# Redesigning a nanobody against a Bacteroides DUF4248 protein

The target is a DUF4248 domain-containing protein from Bacteroides.

Target sequence: MENHCIEEPFVIRSYSKSELAHLYNPDMPIVPAMRKMRYWISRNPDLHKAMYQAAESPGDHRYTRRQVRLIVNTLGEP

Starting nanobody: QVQLVESGGGLVQAGGSLRLSCAASGFTGEINVMRWYRQAPGKEREWVAAIYLRDDLTYYADSVKGRFTISRDNAKNTVYLQMNSLKPEDTAVYYCNVLERLSSHQLEEYWGQGTQVTVSA

Here is the predicted structure of the unmutated complex.
């Protein structure tokens, strides 16, 4: 049972890439949603540069808490 | 009406300095980040620097890091680019860029008219 009428604050933490993509585009299938996330990251070179300055791997299935904070600073909360 | 107005460009000798300004107005949504880009003749526009307005974090392209500083003045809704130790390869039109969040799923990107920076040998 979901509480659709209750405002839920977004929490800065680690998310799987599919999970975060869904939060930003809930009406979109997962694959297109993840593609859109990659597109917006690529259009923001400062974000892209900052996301990969630490020891994060491109093959990771998750964004770290640090990466999520950077995404939110650029795109706003989902 | 969204407006971005750049100023401060000009002609300067190599090793010199310039300070660019970008005055922003007319935004109705949240402004998340303000950026400088530049475009040299015959080249693609390239990103130079960014400042995030929520936390004042700054980022720089490798080619300008240590020489350029992006900053802002909250009282005047203005972003600056202090350019020191200028080189001829810094010659370009410099553009202000703003990313505005209008809704949870709507982002808009705006560009200024550009200001010319010319660095002579």
């Amino acid at each position: 049972m979901e509480n659709h009428c209750i405002e839920e604050p977004f929490v800065i933490r680690s998310y799987s890439k599919s999970e975060l993509a869904h939060l930003y585009n809930p009406d979109m299938p997962i694959v297109p949603a993840m593609r859109k996330m990659r597109y917006w990251i690529s259009r923001n070179p400062d974000l892209h540069k900052a996301m990969y300055q630490a020891a994060e791997s491109p093959g990771d299935h998750r964004y770290t808490r640090r990466q999520v904070r950077l995404i939110v600073n650029t795109l706003g909360e989902p | 009406q969204v407006q971005l107005v750049e100023s401060g460009g000009g002609l300067v000798q190599a090793g010199g300095s310039l300070r660019l300004s970008c005055a922003a107005s007319g935004f109705t949504g949240e402004i998340n980040v303000m950026r400088w880009y530049r475009q040299a003749p015959g080249k693609e526009r390239e990103w130079v620097a960014a400042i995030y307005l929520r936390d004042d974090l700054t980022y720089y392209a490798d080619s300008v890091k240590g020489r350029f500083t992006i900053s802002r003045d909250n009282a005047k809704n203005t972003v600056y680019l202090q350019m020191n130790s200028l080189k001829p390869e810094d010659t370009a039109v410099y553009y202000c860029n703003v990313l505005e969040r209008l809704s949870s799923h709507q982002l808009e990107e705006y560009w200024g008219q550009g200001t010319q920076v010319t660095v002579s040998a």

The site is mostly helical. One stretch of the target supplies W40, R43, N44, D46 and K49, another supplies a helix end at V72 to L75 and the tail from G76 to P78, and Y24 and P26 lie alongside. The nanobody engages it with all three CDRs and some framework. Numbering runs sequentially along each chain, not by an antibody scheme. Every structure and binding effect here is computed, not measured.

Trial 1. S104R changes a CDR3 serine that only grazes target P78. Predicted affinity is essentially unchanged, and the starting design remains the current lead. The arginine rests against P78, but this contact with the very end of the chain seems to be worth little.

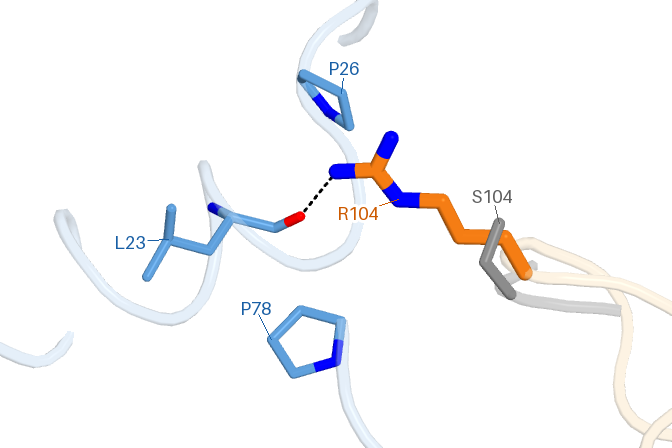
S104R near target L23, P26 and P78, with the old side chain in gray, the new one in orange and target residues in blue. The close-ups each come from a single predicted structure, whose polar contacts are dashed; the discussion ignores those that don't recur across predictions.

Trial 2. L99I alters a CDR3 leucine lying against target T74. Predicted affinity rises sharply, and this becomes the current lead. The isoleucine meets target W40 and R43 instead. Binder V33 now reaches T74, binder R101 trades target G76 for Y24 and the L75 backbone, and binder W47 and Y59 lose touch with target K49 and A50, respectively. The benefit may come from this wider resettling as much as from isoleucine itself.

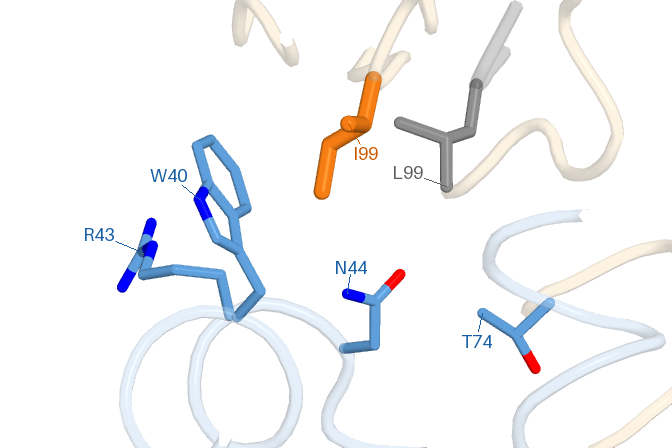
L99I with target W40, R43, N44 and T74.

Trial 3. N32I and V33T in CDR1 come with Y52L in CDR2. N32 hydrogen-bonds to the target's T74 backbone, V33 touches T74, and Y52 hydrogen-bonds to D46 and T74 while covering N73. The combination is predicted to weaken binding greatly, and no reliable pose emerges. Lost hydrogen bonds may contribute, but no one substitution can be blamed.

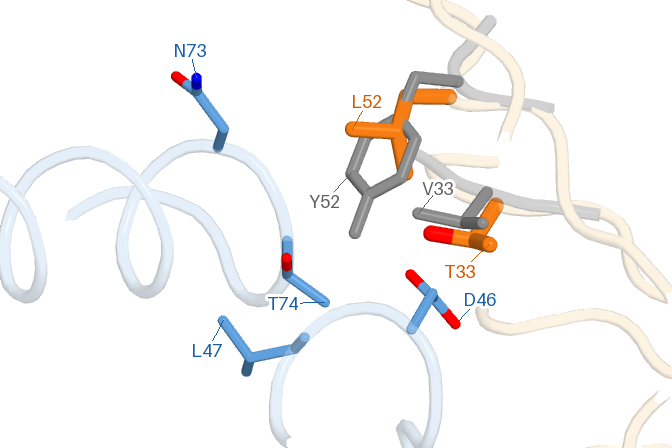
Y52L and V33T, overlaid on the earlier pose, with target D46, L47, N73 and T74.

Trial 4. D55E lengthens a CDR2 aspartate that has no consistent target contact in the current lead. Predicted affinity falls steeply, and the nanobody cannot be placed with confidence. The contacts do not explain so large an effect.

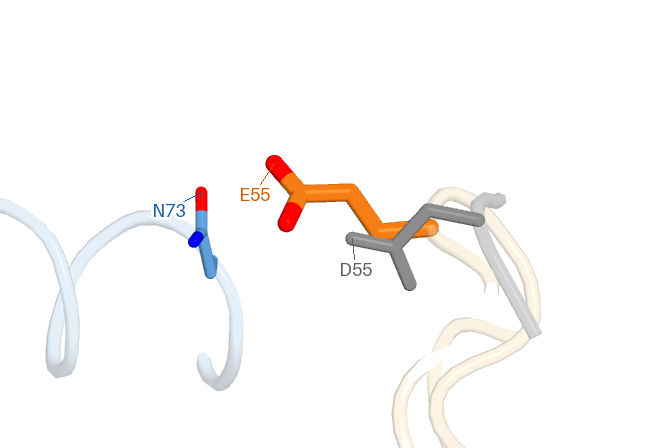
D55E, overlaid on the earlier pose, beside target N73.

Trial 5. N32R, Y52I and I99L arrive together. N32 bonds to the target's T74 backbone, Y52 engages D46, N73 and T74, and I99 lies against W40 and R43. The set is predicted to strengthen binding and becomes the current lead. R32 hydrogen-bonds to the backbone of target V72, N73 and T74, I52 touches N73, and the restored L99 keeps W40. Binder R54 and D55 also pick up target N73. Arginine suits the exposed carbonyls at a helix's C-terminal end, a plausible source of the gain, although its share is not isolated. Evidently neither Y52 nor I99 is indispensable.

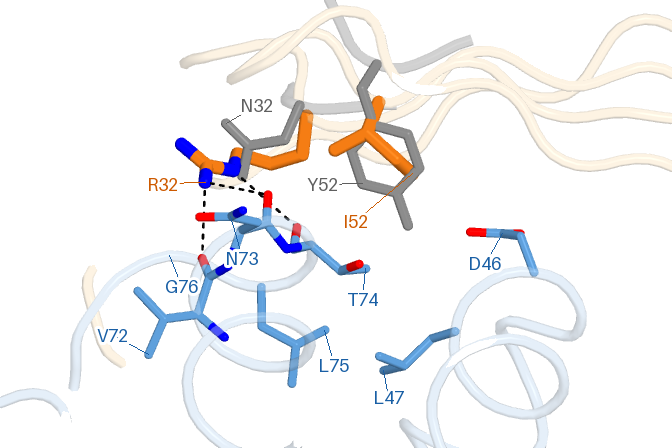
N32R and Y52I with target D46, L47 and V72 to G76.

Trial 6. R101M replaces a CDR3 arginine that lies along target G76 and hydrogen-bonds to the E77 backbone. Predicted affinity decreases markedly, leaving no dependable pose. Methionine is long and flexible, but its side chain donates no hydrogen bonds, which the target's tail probably requires.

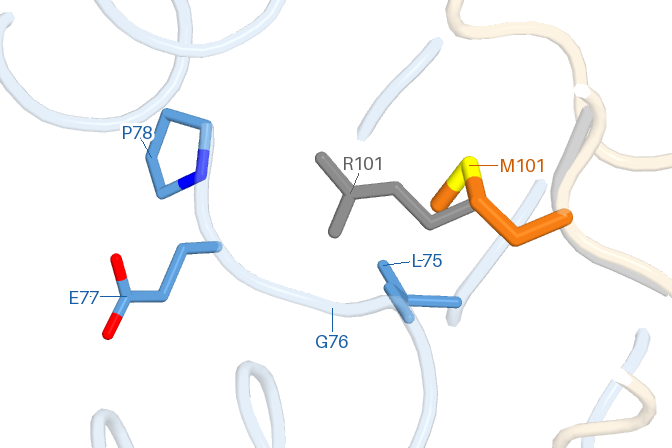
R101M, overlaid on the earlier pose, with target L75 to P78.

Trial 7. D55E is made in the current lead, where D55 now hydrogen-bonds to target N73. Predicted affinity holds about level, and aspartate stays. Glutamate touches N73 without that bond, while a few contacts shift elsewhere. Set beside trial 4, this suggests that a substitution's cost depends on the surrounding sequence.

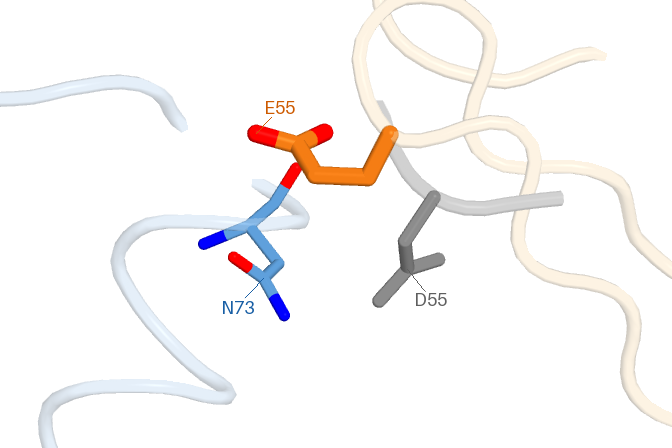
D55E beside target N73.

Trial 8. A50T enlarges the binder's CDR2 alanine, which sits against target D46. It is predicted to diminish binding substantially. Threonine adds a hydrogen bond to D46, but binder W47 loses target K49. The space is probably too tight for a branched side chain, whatever bond it offers.

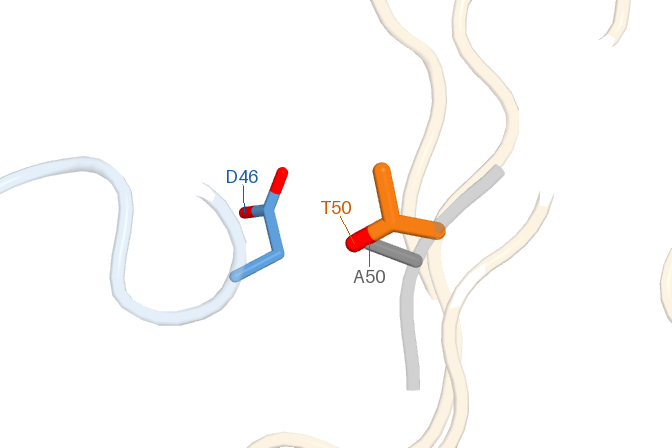
Binder A50T beside target D46.

Trial 9. A50L puts leucine in place of the same alanine facing target D46. Predicted affinity falls a long way, with no well-defined complex. Both a polar and a nonpolar replacement fare badly, which points to size as the problem.

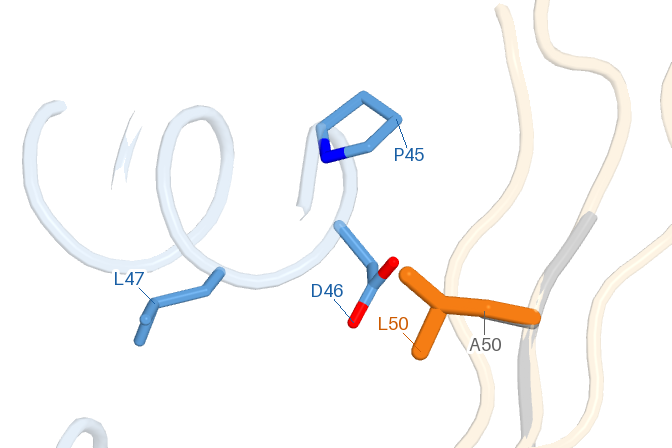
Binder A50L, overlaid on the earlier pose, with target P45, D46 and L47.

Trial 10. R35Q, I52V and L99N span the three CDRs. R35 hydrogen-bonds to target N44 and forms a salt bridge with D46, I52 touches N73, and L99 touches W40. A large decrease in predicted affinity follows, and the pose is unresolved. Losing the charge near D46 or the hydrophobic cover on W40 could be responsible, but the effects cannot be separated.

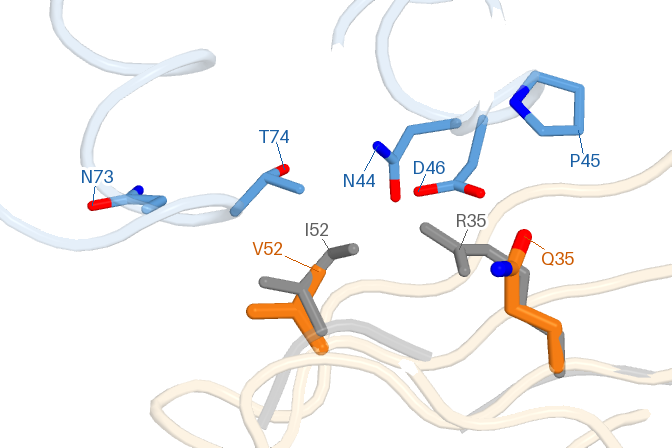
R35Q and I52V, overlaid on the earlier pose, with target N44, P45, D46, N73 and T74.

Trial 11. I52L accompanies Q106H and E109D in CDR3. I52 contacts target N73, Q106 has no regular partner, and E109 pairs with target R43. Together they are predicted to weaken binding considerably. Yet L52 still meets N73, H106 remains unengaged, and D109 keeps the salt bridge. Binder R54 slips off N73, which hardly accounts for a loss this large.

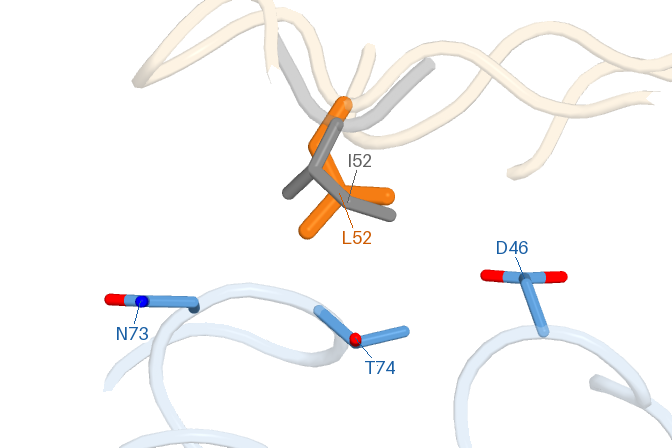
I52L with target D46, N73 and T74.

Trial 12. Y59K in CDR2 joins L99V and H105D in CDR3. Y59 lies over target D46 and A50, L99 meets W40, and H105 bonds to the Y24 backbone while leaning on P26. Predicted affinity falls heavily, and no trustworthy pose remains. Disturbing several separate patches at once may be more than the interface tolerates.

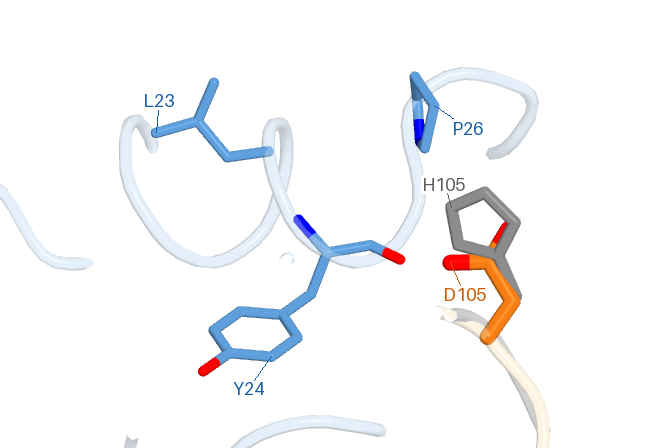
H105D, overlaid on the earlier pose, with target L23, Y24 and P26.

Trial 13. R35H changes only the CDR1 arginine that engages target N44 and D46. The substitution is predicted to diminish binding severely, and the nanobody's placement becomes uncertain. Histidine is shorter and mostly neutral, so it probably lacks both the reach and the charge.

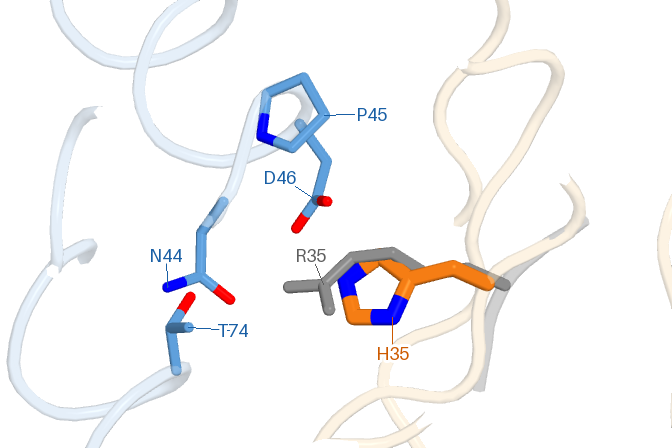
R35H, overlaid on the earlier pose, with target N44, P45, D46 and T74.

Trial 14. R35Y swaps that same partner of target N44 and D46 for tyrosine. Predicted affinity decreases greatly, without a credible pose. Tyrosine can donate a hydrogen bond, but a rigid, uncharged ring seems ill suited here.

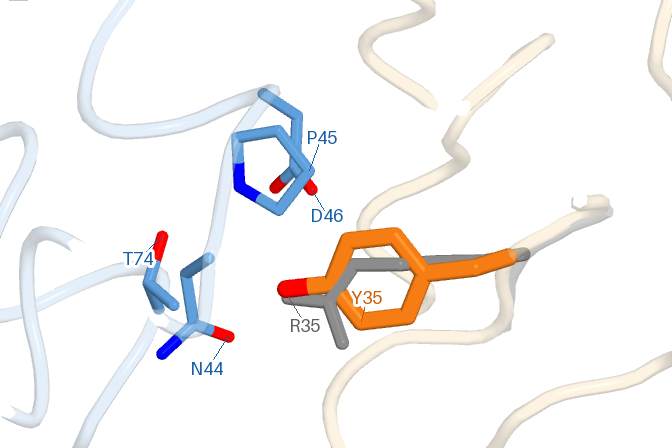
R35Y, overlaid on the earlier pose, with target N44, P45, D46 and T74.

Trial 15. R35K puts lysine where arginine contacts target N44 and D46. This is predicted to boost binding, and the variant becomes the current lead. Lysine keeps the N44 hydrogen bond but not the D46 salt bridge, so that bridge is dispensable. A slimmer, flexible cation may simply fit better while still complementing the nearby acid.

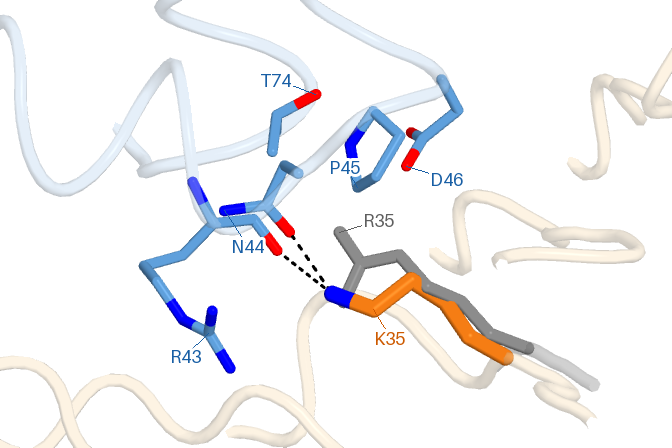
R35K with target R43 to D46 and T74.

Trial 16. L99Y introduces an aromatic ring where leucine touches target W40. Predicted affinity falls sharply. Tyrosine contacts target W40, T74 and L75 and hydrogen-bonds to N44, but the pose shifts, and binder R32 leaves the V72 to T74 backbone for that of E77. The ring's bulk likely displaces the nanobody, costing more at the helix end than the new contacts return.

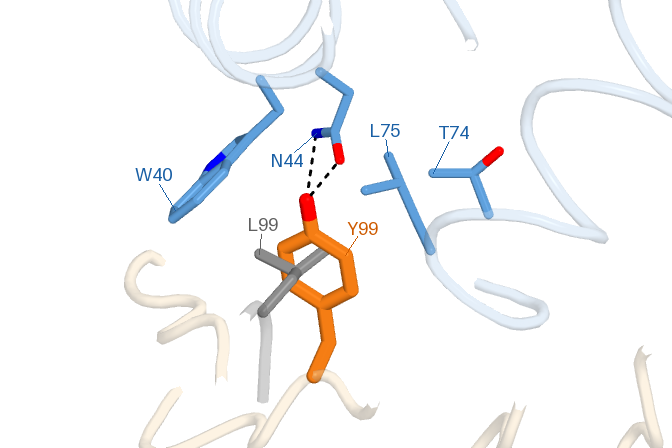
L99Y with target W40, N44, T74 and L75.

Trial 17. R101P replaces the arginine that now bonds to the backbone of target L75 and E77 and rests on G76. It is predicted to weaken binding drastically, and no convincing complex results. Like methionine, proline cannot donate those bonds, and it may also distort CDR3.

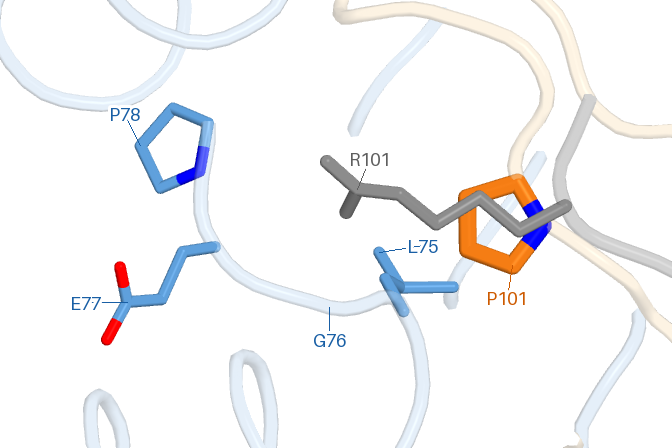
R101P with target L75 to P78.

Trial 18. R32F, R54H and Y59H alter CDR1 and CDR2. R32 holds the target's V72 to T74 backbone, R54 just brushes N73, and Y59 covers target D46 and A50. Predicted affinity decreases steeply, with no settled pose. Phenylalanine's inability to hydrogen-bond to the helix end is a reasonable suspect, though either histidine could contribute.

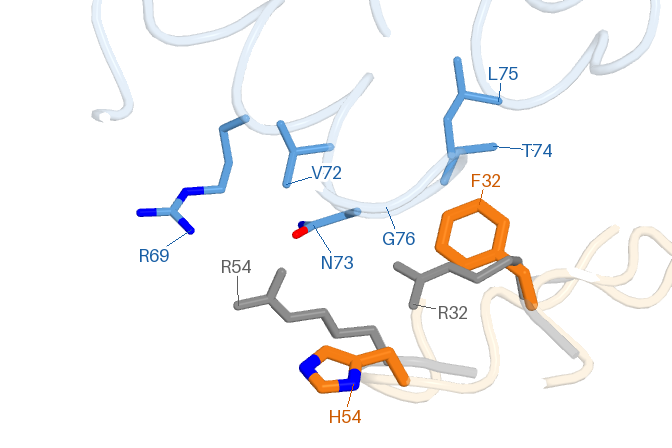
R32F and R54H, overlaid on the earlier pose, with target R69 and V72 to G76.

The best design overall comes from trial 15 and carries N32R, R35K and Y52I, with position 99 back at leucine. Its predicted affinity is far above that of the start, and its interface is modelled with confidence.

Final nanobody: QVQLVESGGGLVQAGGSLRLSCAASGFTGEIRVMKWYRQAPGKEREWVAAIILRDDLTYYADSVKGRFTISRDNAKNTVYLQMNSLKPEDTAVYYCNVLERLSSHQLEEYWGQGTQVTVSA

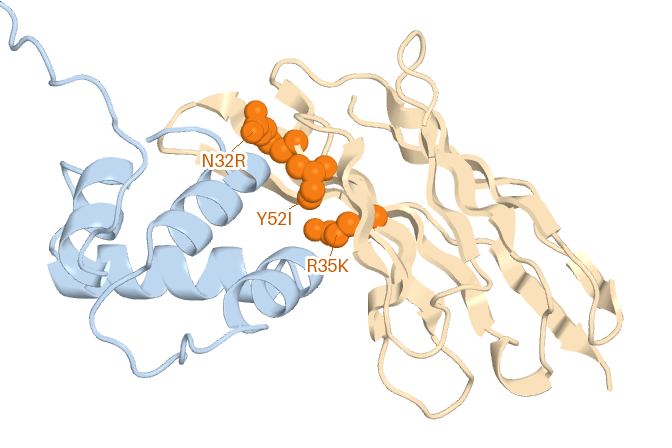
The final complex, with the target in pale blue, the nanobody in pale orange and side chains that differ from the start as orange spheres.

Against this target, the predictions favor long, positively charged hydrogen-bond donors: binder R32 at the target's V72 to T74 helix end, R101 on the L75 and E77 backbone, and K35 at N44. They favor a medium aliphatic side chain at binder position 99, which joins L107 against target W40, and a small one at binder position 50, opposite D46. Isoleucine serves at binder position 52 in the company of R32. Around these, the favored design keeps binder E109 and D62 paired with target R43 and K49, binder W47 and Y59 on the helix bearing D46, and binder H105 by target Y24 and P26, though none of these is tested alone.

The predictions disfavor added bulk at binder position 50, tyrosine at 99, rings at 35 and loss of the donor side chain at 101. Extra contacts do not by themselves raise predicted affinity, and even a conservative substitution needs judging afresh when its neighbors change.